# Minibinder mutations against nucleoid-associated protein llmg_0128

The target was nucleoid-associated protein llmg_0128 from Lactococcus lactis subsp. cremoris.

Target sequence: MMNMQSMMKQAQKLQKQMQVSQEEIANTTFVGKSAQDLVTVEFSGDRTLKSLNINPDVIDPEDPETLQDMVTDAVNDALSQIEKVTEQKLGKFTKGLPF

Starting binder: SEEEADELILQLLMVDAMVQVVTKGGEKHTLALMKIFIDAAEKAIKRAEKYLKDNDNDDMKKAIKKLKKSLKKLKKVSEKLKKAEEKKKKALNQ

In silico complex, binder last:
């Protein structure tokens, strides 16, 4: 028979483990890419943009929409990866319950 | 049994701890992630309330109350984010 103080200590340990996992994700770099890698971005898992690289071949003043679309695609790719990894790593904590 | 009660109390406390972490993350988390923990909290409460129908346990009642409070906060964050996403979608597409 476990007492209440012991159970609360276990819950606090789990909370800290989850906070650590969240911090590890926040410090992870995620690379988002457009088609043919012409635009790439690096985000940290806390959704901070760290770098943006644009291949000069897509820089065309007569066609700004193509560059805009490629940047959008690269950004959304990185954000989608962060979302997927976060759900995977944090969601697994519900599977560690003592039942 | 007392062993069953202890397991239910521990589940309530652990889910409460996880719900608090997700709630503090707020908008940085997705609606899908929040739903995982909302569902876990509702399941833990339902199991404990079923036990309480035939078995009195003050620690379990306190743990349920604590988790219900935390769950209410998470649901508010989830609903705020859902409304913000719907408003943004309307503004972009008219």

Every structure and binding outcome described here was computationally predicted, not measured.

## Trial 1: L13R, A17H, V21I

The L13R, A17H, V21I variant showed greatly reduced predicted binding compared with the starting design. In the binder's first helix, L13 had rested on target M4, M7 and M8, A17 on target A11 and Q15, and V21 on target Q15, M18 and Q19. The variant could not be placed reliably, perhaps because it put a charge among methionines and a ring where alanine had fitted.

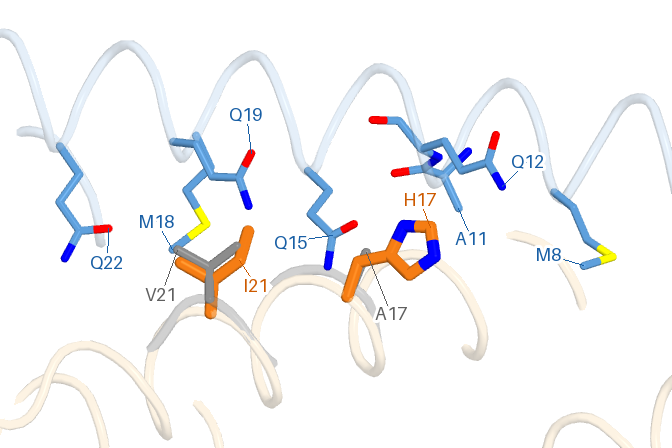
V21I and A17H laid onto the earlier pose near target A11, Q15 and M18, with old side chains gray, new ones orange and target residues blue. Each close-up shows one of several predicted models, with close polar atoms joined by dashes; the text goes by what most predictions agree on, which may be fewer bonds.

## Trial 2: I9Q, A17F, L33M

I9Q, A17F and L33M left the design a much weaker predicted binder. No dependable binding pose emerged. Glutamine made the contact with target M4 and M7 polar, phenylalanine may have crowded target A11 and Q15, and methionine replaced a second-helix leucine that had lain against target E87 and L90.

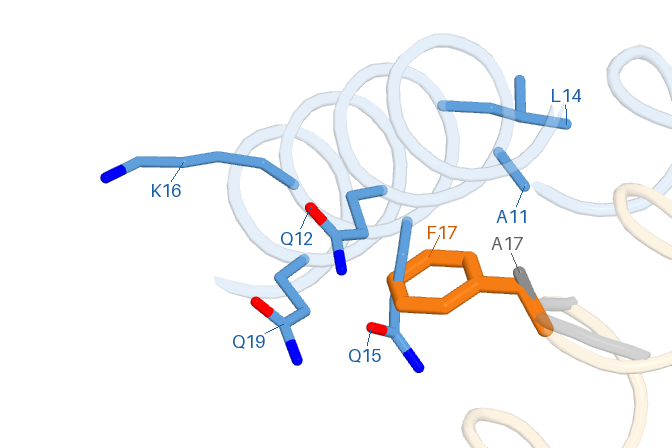
A17F overlaid on the earlier pose beside target A11, L14 and Q15.

## Trial 3: L8M, Q11H, L13N

With L8M, Q11H and L13N applied, predicted binding fell sharply. The pose was again uncertain. Binder L8 and Q11 had both touched target F99. Like arginine before it, asparagine at position 13 probably made a poor partner for the target's nonpolar methionines.

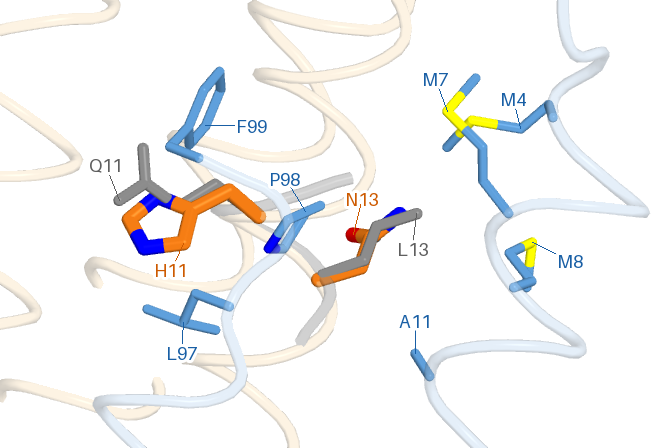
L13N and Q11H overlaid on the earlier pose near target M4, M7, M8 and F99.

## Trial 4: L10V, F37Y

L10V with F37Y was expected to weaken binding. The shorter V10 kept target M7 but no longer reached target Q10 or P98. In the second helix, Y37 gained a hydrogen bond to the backbone of target L90 and lost contact with target G91. The new bond apparently did not repay the lost packing.

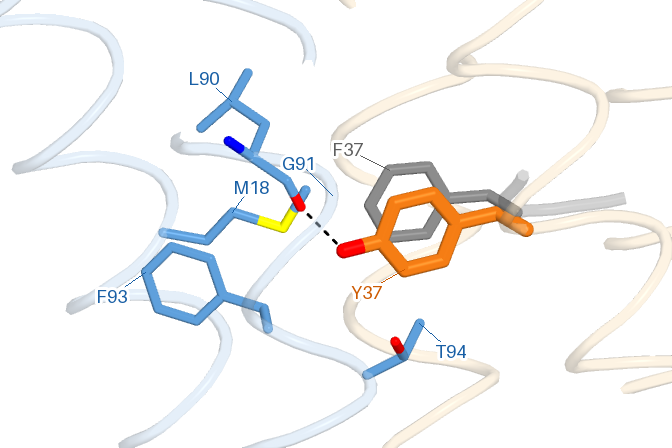
F37Y among target M18, L90, G91 and T94.

## Trial 5: E7R, Q11T, H29Y

For E7R, Q11T and H29Y, the prediction was improved binding, and this variant became the best design so far. Binder R7 and T11 kept target F99 and added target P98, whose backbone formed a hydrogen bond with T11. In the binder's loop, Y29 traded histidine's hydrogen bond to target Q22 for packing against Q22, T86 and L90. Binder K43 and A44 also reached target F99. Fuller coverage of the target's tail, its helices or both may explain the gain.

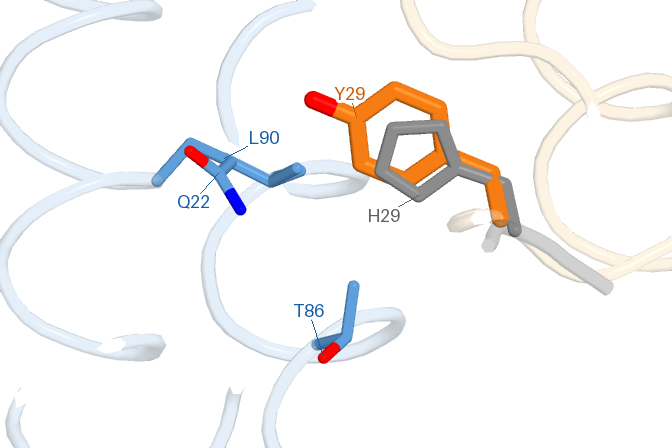
H29Y beside target Q22, T86 and L90.

## Trial 6: L10F, F37R

The L10F, F37R variant showed far poorer predicted binding than the best design so far. Binder F10 exchanged target P98 for M2. Binder R37 hydrogen-bonded to target T94 and the L90 backbone but gave up phenylalanine's packing, and its charge probably suited this largely nonpolar patch poorly. Binder T30 also lost its bond to target E87.

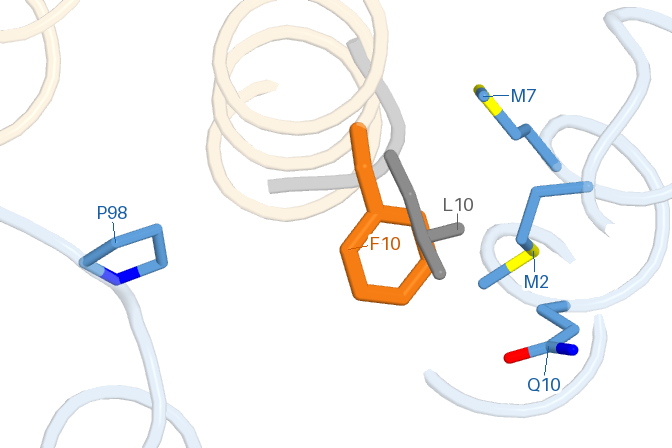
L10F near target M2, M7, Q10 and P98.

## Trial 7: R7K, A17I, T30L

R7K, A17I and T30L made the design a weaker binder in the model. Binder K7 retained arginine's contacts. I17 reached target L14 but lost the backbone hydrogen bond to target Q15, while L30, lacking a hydroxyl, lost the bond to target E87. Binder T11's bond to target P98 also disappeared, so lost polar contacts may have outweighed the added packing.

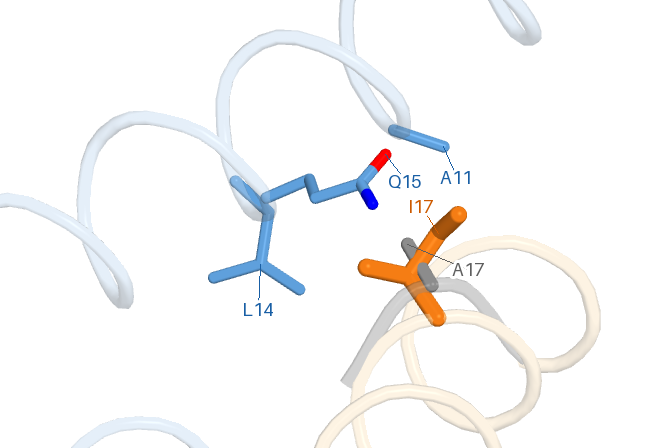
A17I against target A11, L14 and Q15.

## Trial 8: K28E, Y29W

With K28E and Y29W in the loop, computed binding was reduced. Binder E28 kept the backbone hydrogen bond to target R47 and added a bond to target Q22, while W29 touched the same residues as tyrosine had. These contacts did not explain the decline.

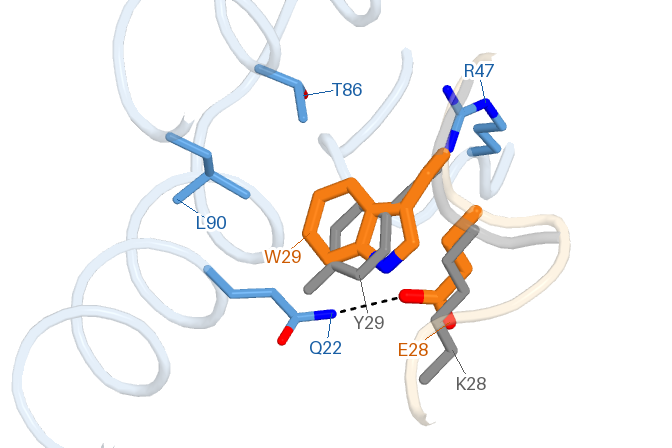
Y29W and K28E with target Q22, R47, T86 and L90.

## Trial 9: M18L, T30S

There was reason to expect stronger binding from M18L and T30S, and both were carried forward. Binder L18 stayed against target L14, M18 and F93 but let go of T94 and L97. Binder S30 preserved threonine's contacts, including the bond to target E87, and F37 regained target G91. The less flexible leucine may have fitted this hydrophobic patch better, though the contacts offered no clear cause.

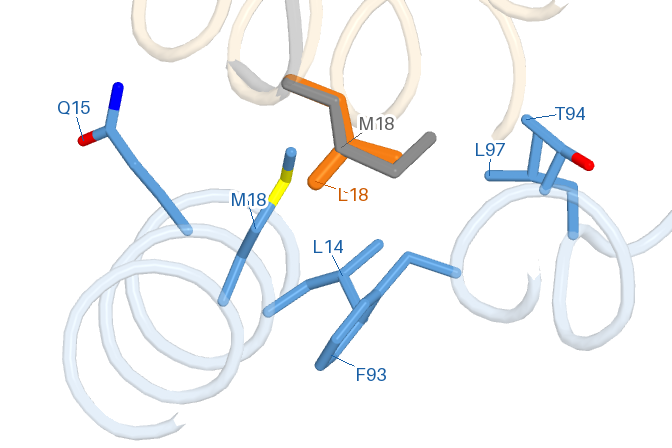
Binder M18L among target L14, M18, F93, T94 and L97.

## Trial 10: F37N, A40L

The prediction for F37N and A40L was weaker binding than the best design so far. Binder F37 had spanned target M18, L90, G91 and T94, whereas the small, polar N37 only grazed T94. Binder L40 added target F99, apparently too little to offset the missing ring.

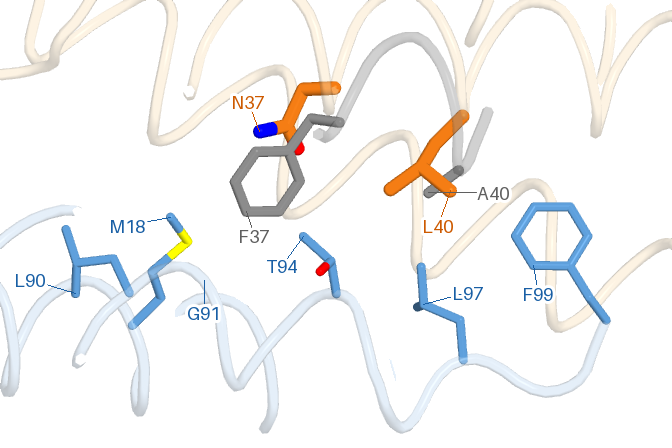
F37N and A40L near target M18, L90, T94 and F99.

## Trial 11: G25A, R47S, V77I

The G25A, R47S, V77I variant showed improved predicted binding and became the best design so far. None of the new residues touched the target steadily, and replacing binder R47 removed a contact with target F99. Elsewhere, binder R7 gained a hydrogen bond to the target P98 backbone, and L18 reached target L97. The benefit may have been indirect, for example through alanine steadying the first helix better than glycine.

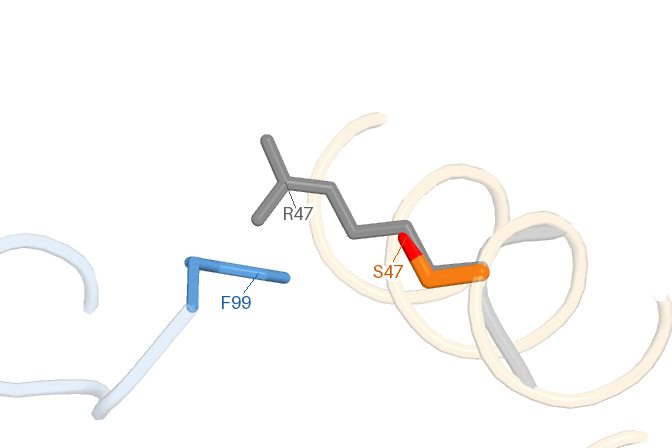
Binder R47S near target F99.

## Trial 12: E2K, A32K

E2K and A32K left predicted binding about the same, and neither was kept. Binder K2 only brushed target M1 and M2, where glutamate had rested on M1, while K32 made firmer contact with target E87 than alanine had. Either both changes mattered little or their effects cancelled.

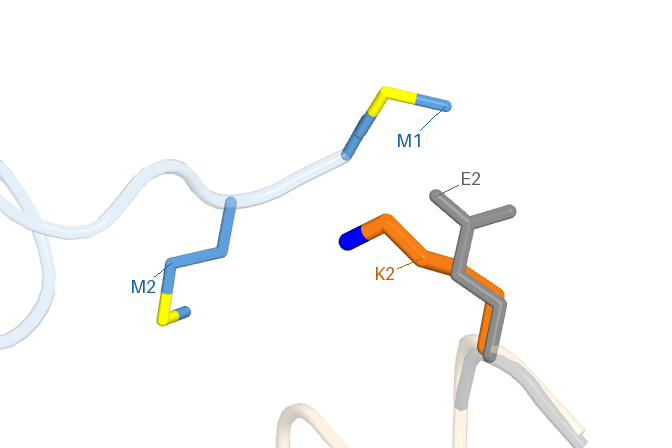
E2K beside target M1 and M2.

## Trial 13: D6Q, K28W, A32L

With D6Q, K28W and A32L applied, modelled binding was reduced. Binder W28 spread across target Q22, I25, A26, D46, T86 and L90, and L32 met target E87. However, binder Q6 lost target M7, V15 lost target L97, and S30 lost its bond to target E87. The added bulk may have disturbed the existing fit.

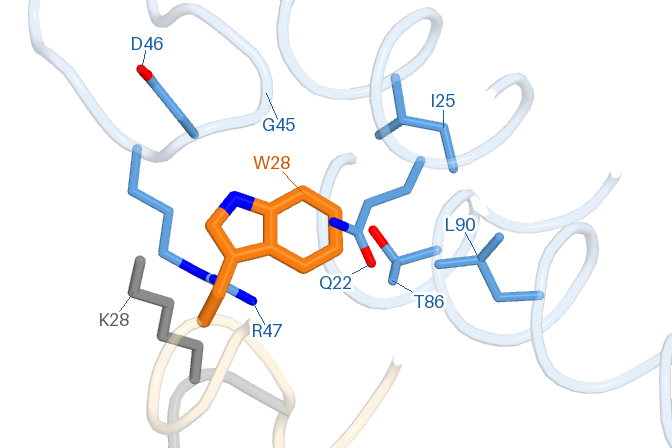
K28W among target Q22, I25, D46, R47, T86 and L90.

## Trial 14: M14Y, A17W, L18Y

M14Y, A17W and L18Y were expected to make binding much weaker. The variant had no trustworthy pose. The original side chains had formed the middle of the first helix's binding face, together covering target residues including A11, L14, F93 and L97. Three large aromatic residues probably overfilled that space.

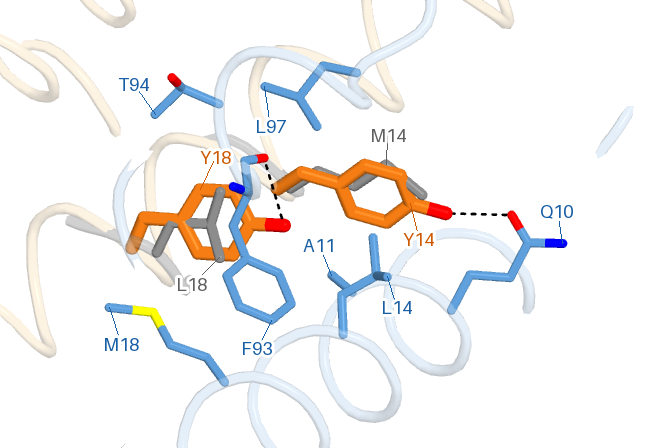
M14Y and L18Y with target A11, L14, F93 and L97.

## Trial 15: E2Y, L33A, D59Y

For E2Y, L33A and D59Y, the computed outcome was weakened binding. Binder Y2 and Y59 kept their predecessors' contacts with target M1 and M4, respectively. Binder A33 lost target L90 and scarcely reached E87, making the shortened side chain a plausible cause, although binder M14 also lost target P98.

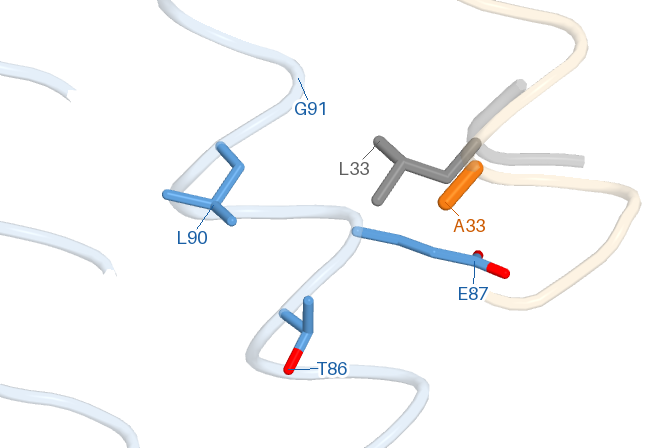
L33A facing target E87 and L90.

## Trial 16: A17I, L33V

The A17I, L33V variant showed reduced predicted binding. Isoleucine at position 17 again lacked the backbone hydrogen bond to target Q15, and valine, like alanine, fell short of target L90. Binder S30 switched its hydrogen bond from target E87 to E83. Both mutations were nonpolar, suggesting that size and shape mattered too.

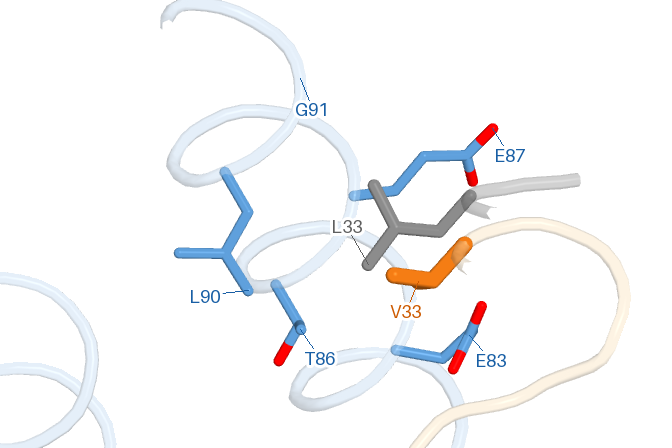
L33V near target E83, E87 and L90.

## Trial 17: T11K, I36E, S70A

T11K, I36E and S70A yielded a weaker predicted binder. Binder K11 bonded to the backbone of target F99 instead of P98, and R7 also lost its hold on P98. E36 formed a salt bridge with target K95 at the expense of packing against target G91 and T94. Binder position 70 made no steady contact either way, so the losses at the interface seemed the likelier cause.

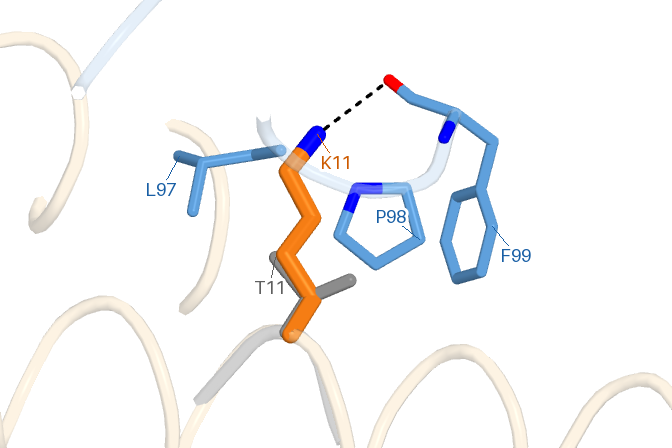
T11K beside target L97, P98 and F99.

## Trial 18: L18S, A32R, L33N

With L18S, A32R and L33N applied, computed binding dropped steeply. Binder S18 retained only target M18, losing L14, F93 and L97, and binder N33 kept only target L90. A new salt bridge from R32 to target E87 apparently could not compensate for replacing two interface leucines with polar residues.

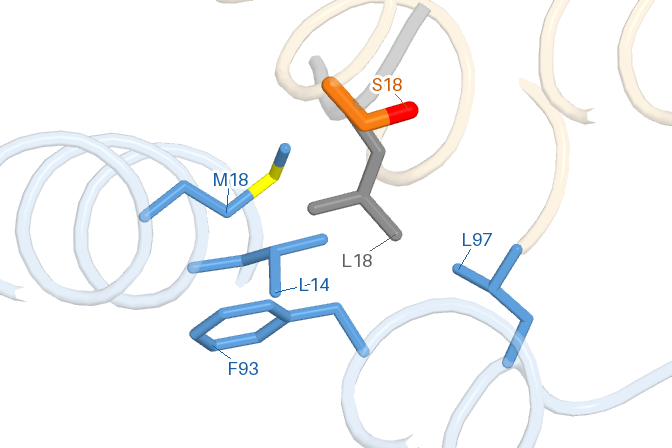
L18S among target L14, M18, F93 and L97.

## Trial 19: L10W, L33Q

There was reason to expect far weaker binding from L10W and L33Q. Binder W10 added target M2 and L97 and hydrogen-bonded to target Q10, but may have displaced its neighbours: binder D6, R7 and M14 lost contacts with target M2, F99 and P98, respectively. Binder Q33 left target E87 and L90 for the more polar E83 and T86.

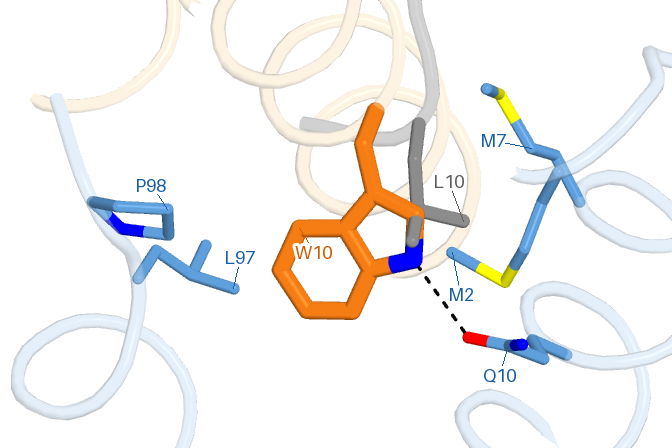
L10W with target M2, M7, Q10, L97 and P98.

## The best design overall

The best design came from trial 11 and carried E7R, Q11T, M18L, G25A, H29Y, T30S, R47S and V77I. It was predicted to bind far better than the starting design, with a confidently modelled interface.

Final binder: SEEEADRLILTLLMVDALVQVVTKAGEKYSLALMKIFIDAAEKAIKSAEKYLKDNDNDDMKKAIKKLKKSLKKLKKISEKLKKAEEKKKKALNQ

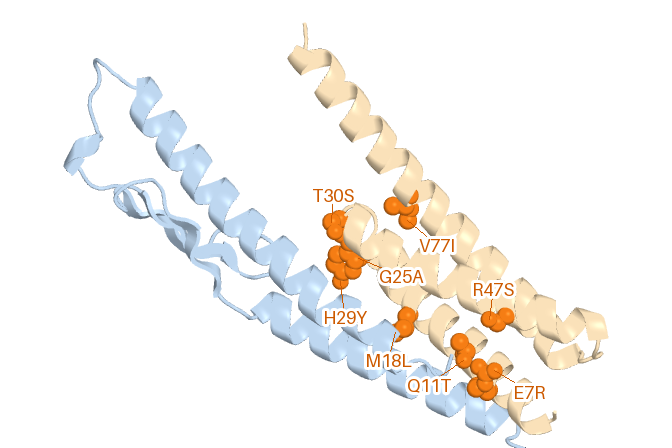
The final complex, with the target pale blue, the binder pale orange and side chains that differ from the start as orange spheres.

## What this target wants from a binder

Mutations were always tried in groups, so preferences at single positions are inferences. The predictions favored a first helix with a nonpolar face of moderate-sized side chains: I9, L10 and L13 against the target's N-terminal methionines, and M14 and L18 against target L14 and L97. They also favored a small alanine at position 17, since every variant that enlarged it fared worse.

In the binder's second helix, the predictions favored L33, I36 and F37 along the target helix from E87 to T94. No variant replacing any of them improved, even with a conservative substitution. Around this core, they favored R7 and T11 bonding to the target P98 backbone, Y29 lying against target T86 and L90, and a small hydroxyl side chain at position 30 bonding to target E87.

The changes to avoid were polar or charged residues in the nonpolar core, aromatic bulk in the middle of the first helix, and shorter side chains at binder positions 10 and 33. New hydrogen bonds and salt bridges did not rescue predicted binding when they came at the cost of core packing.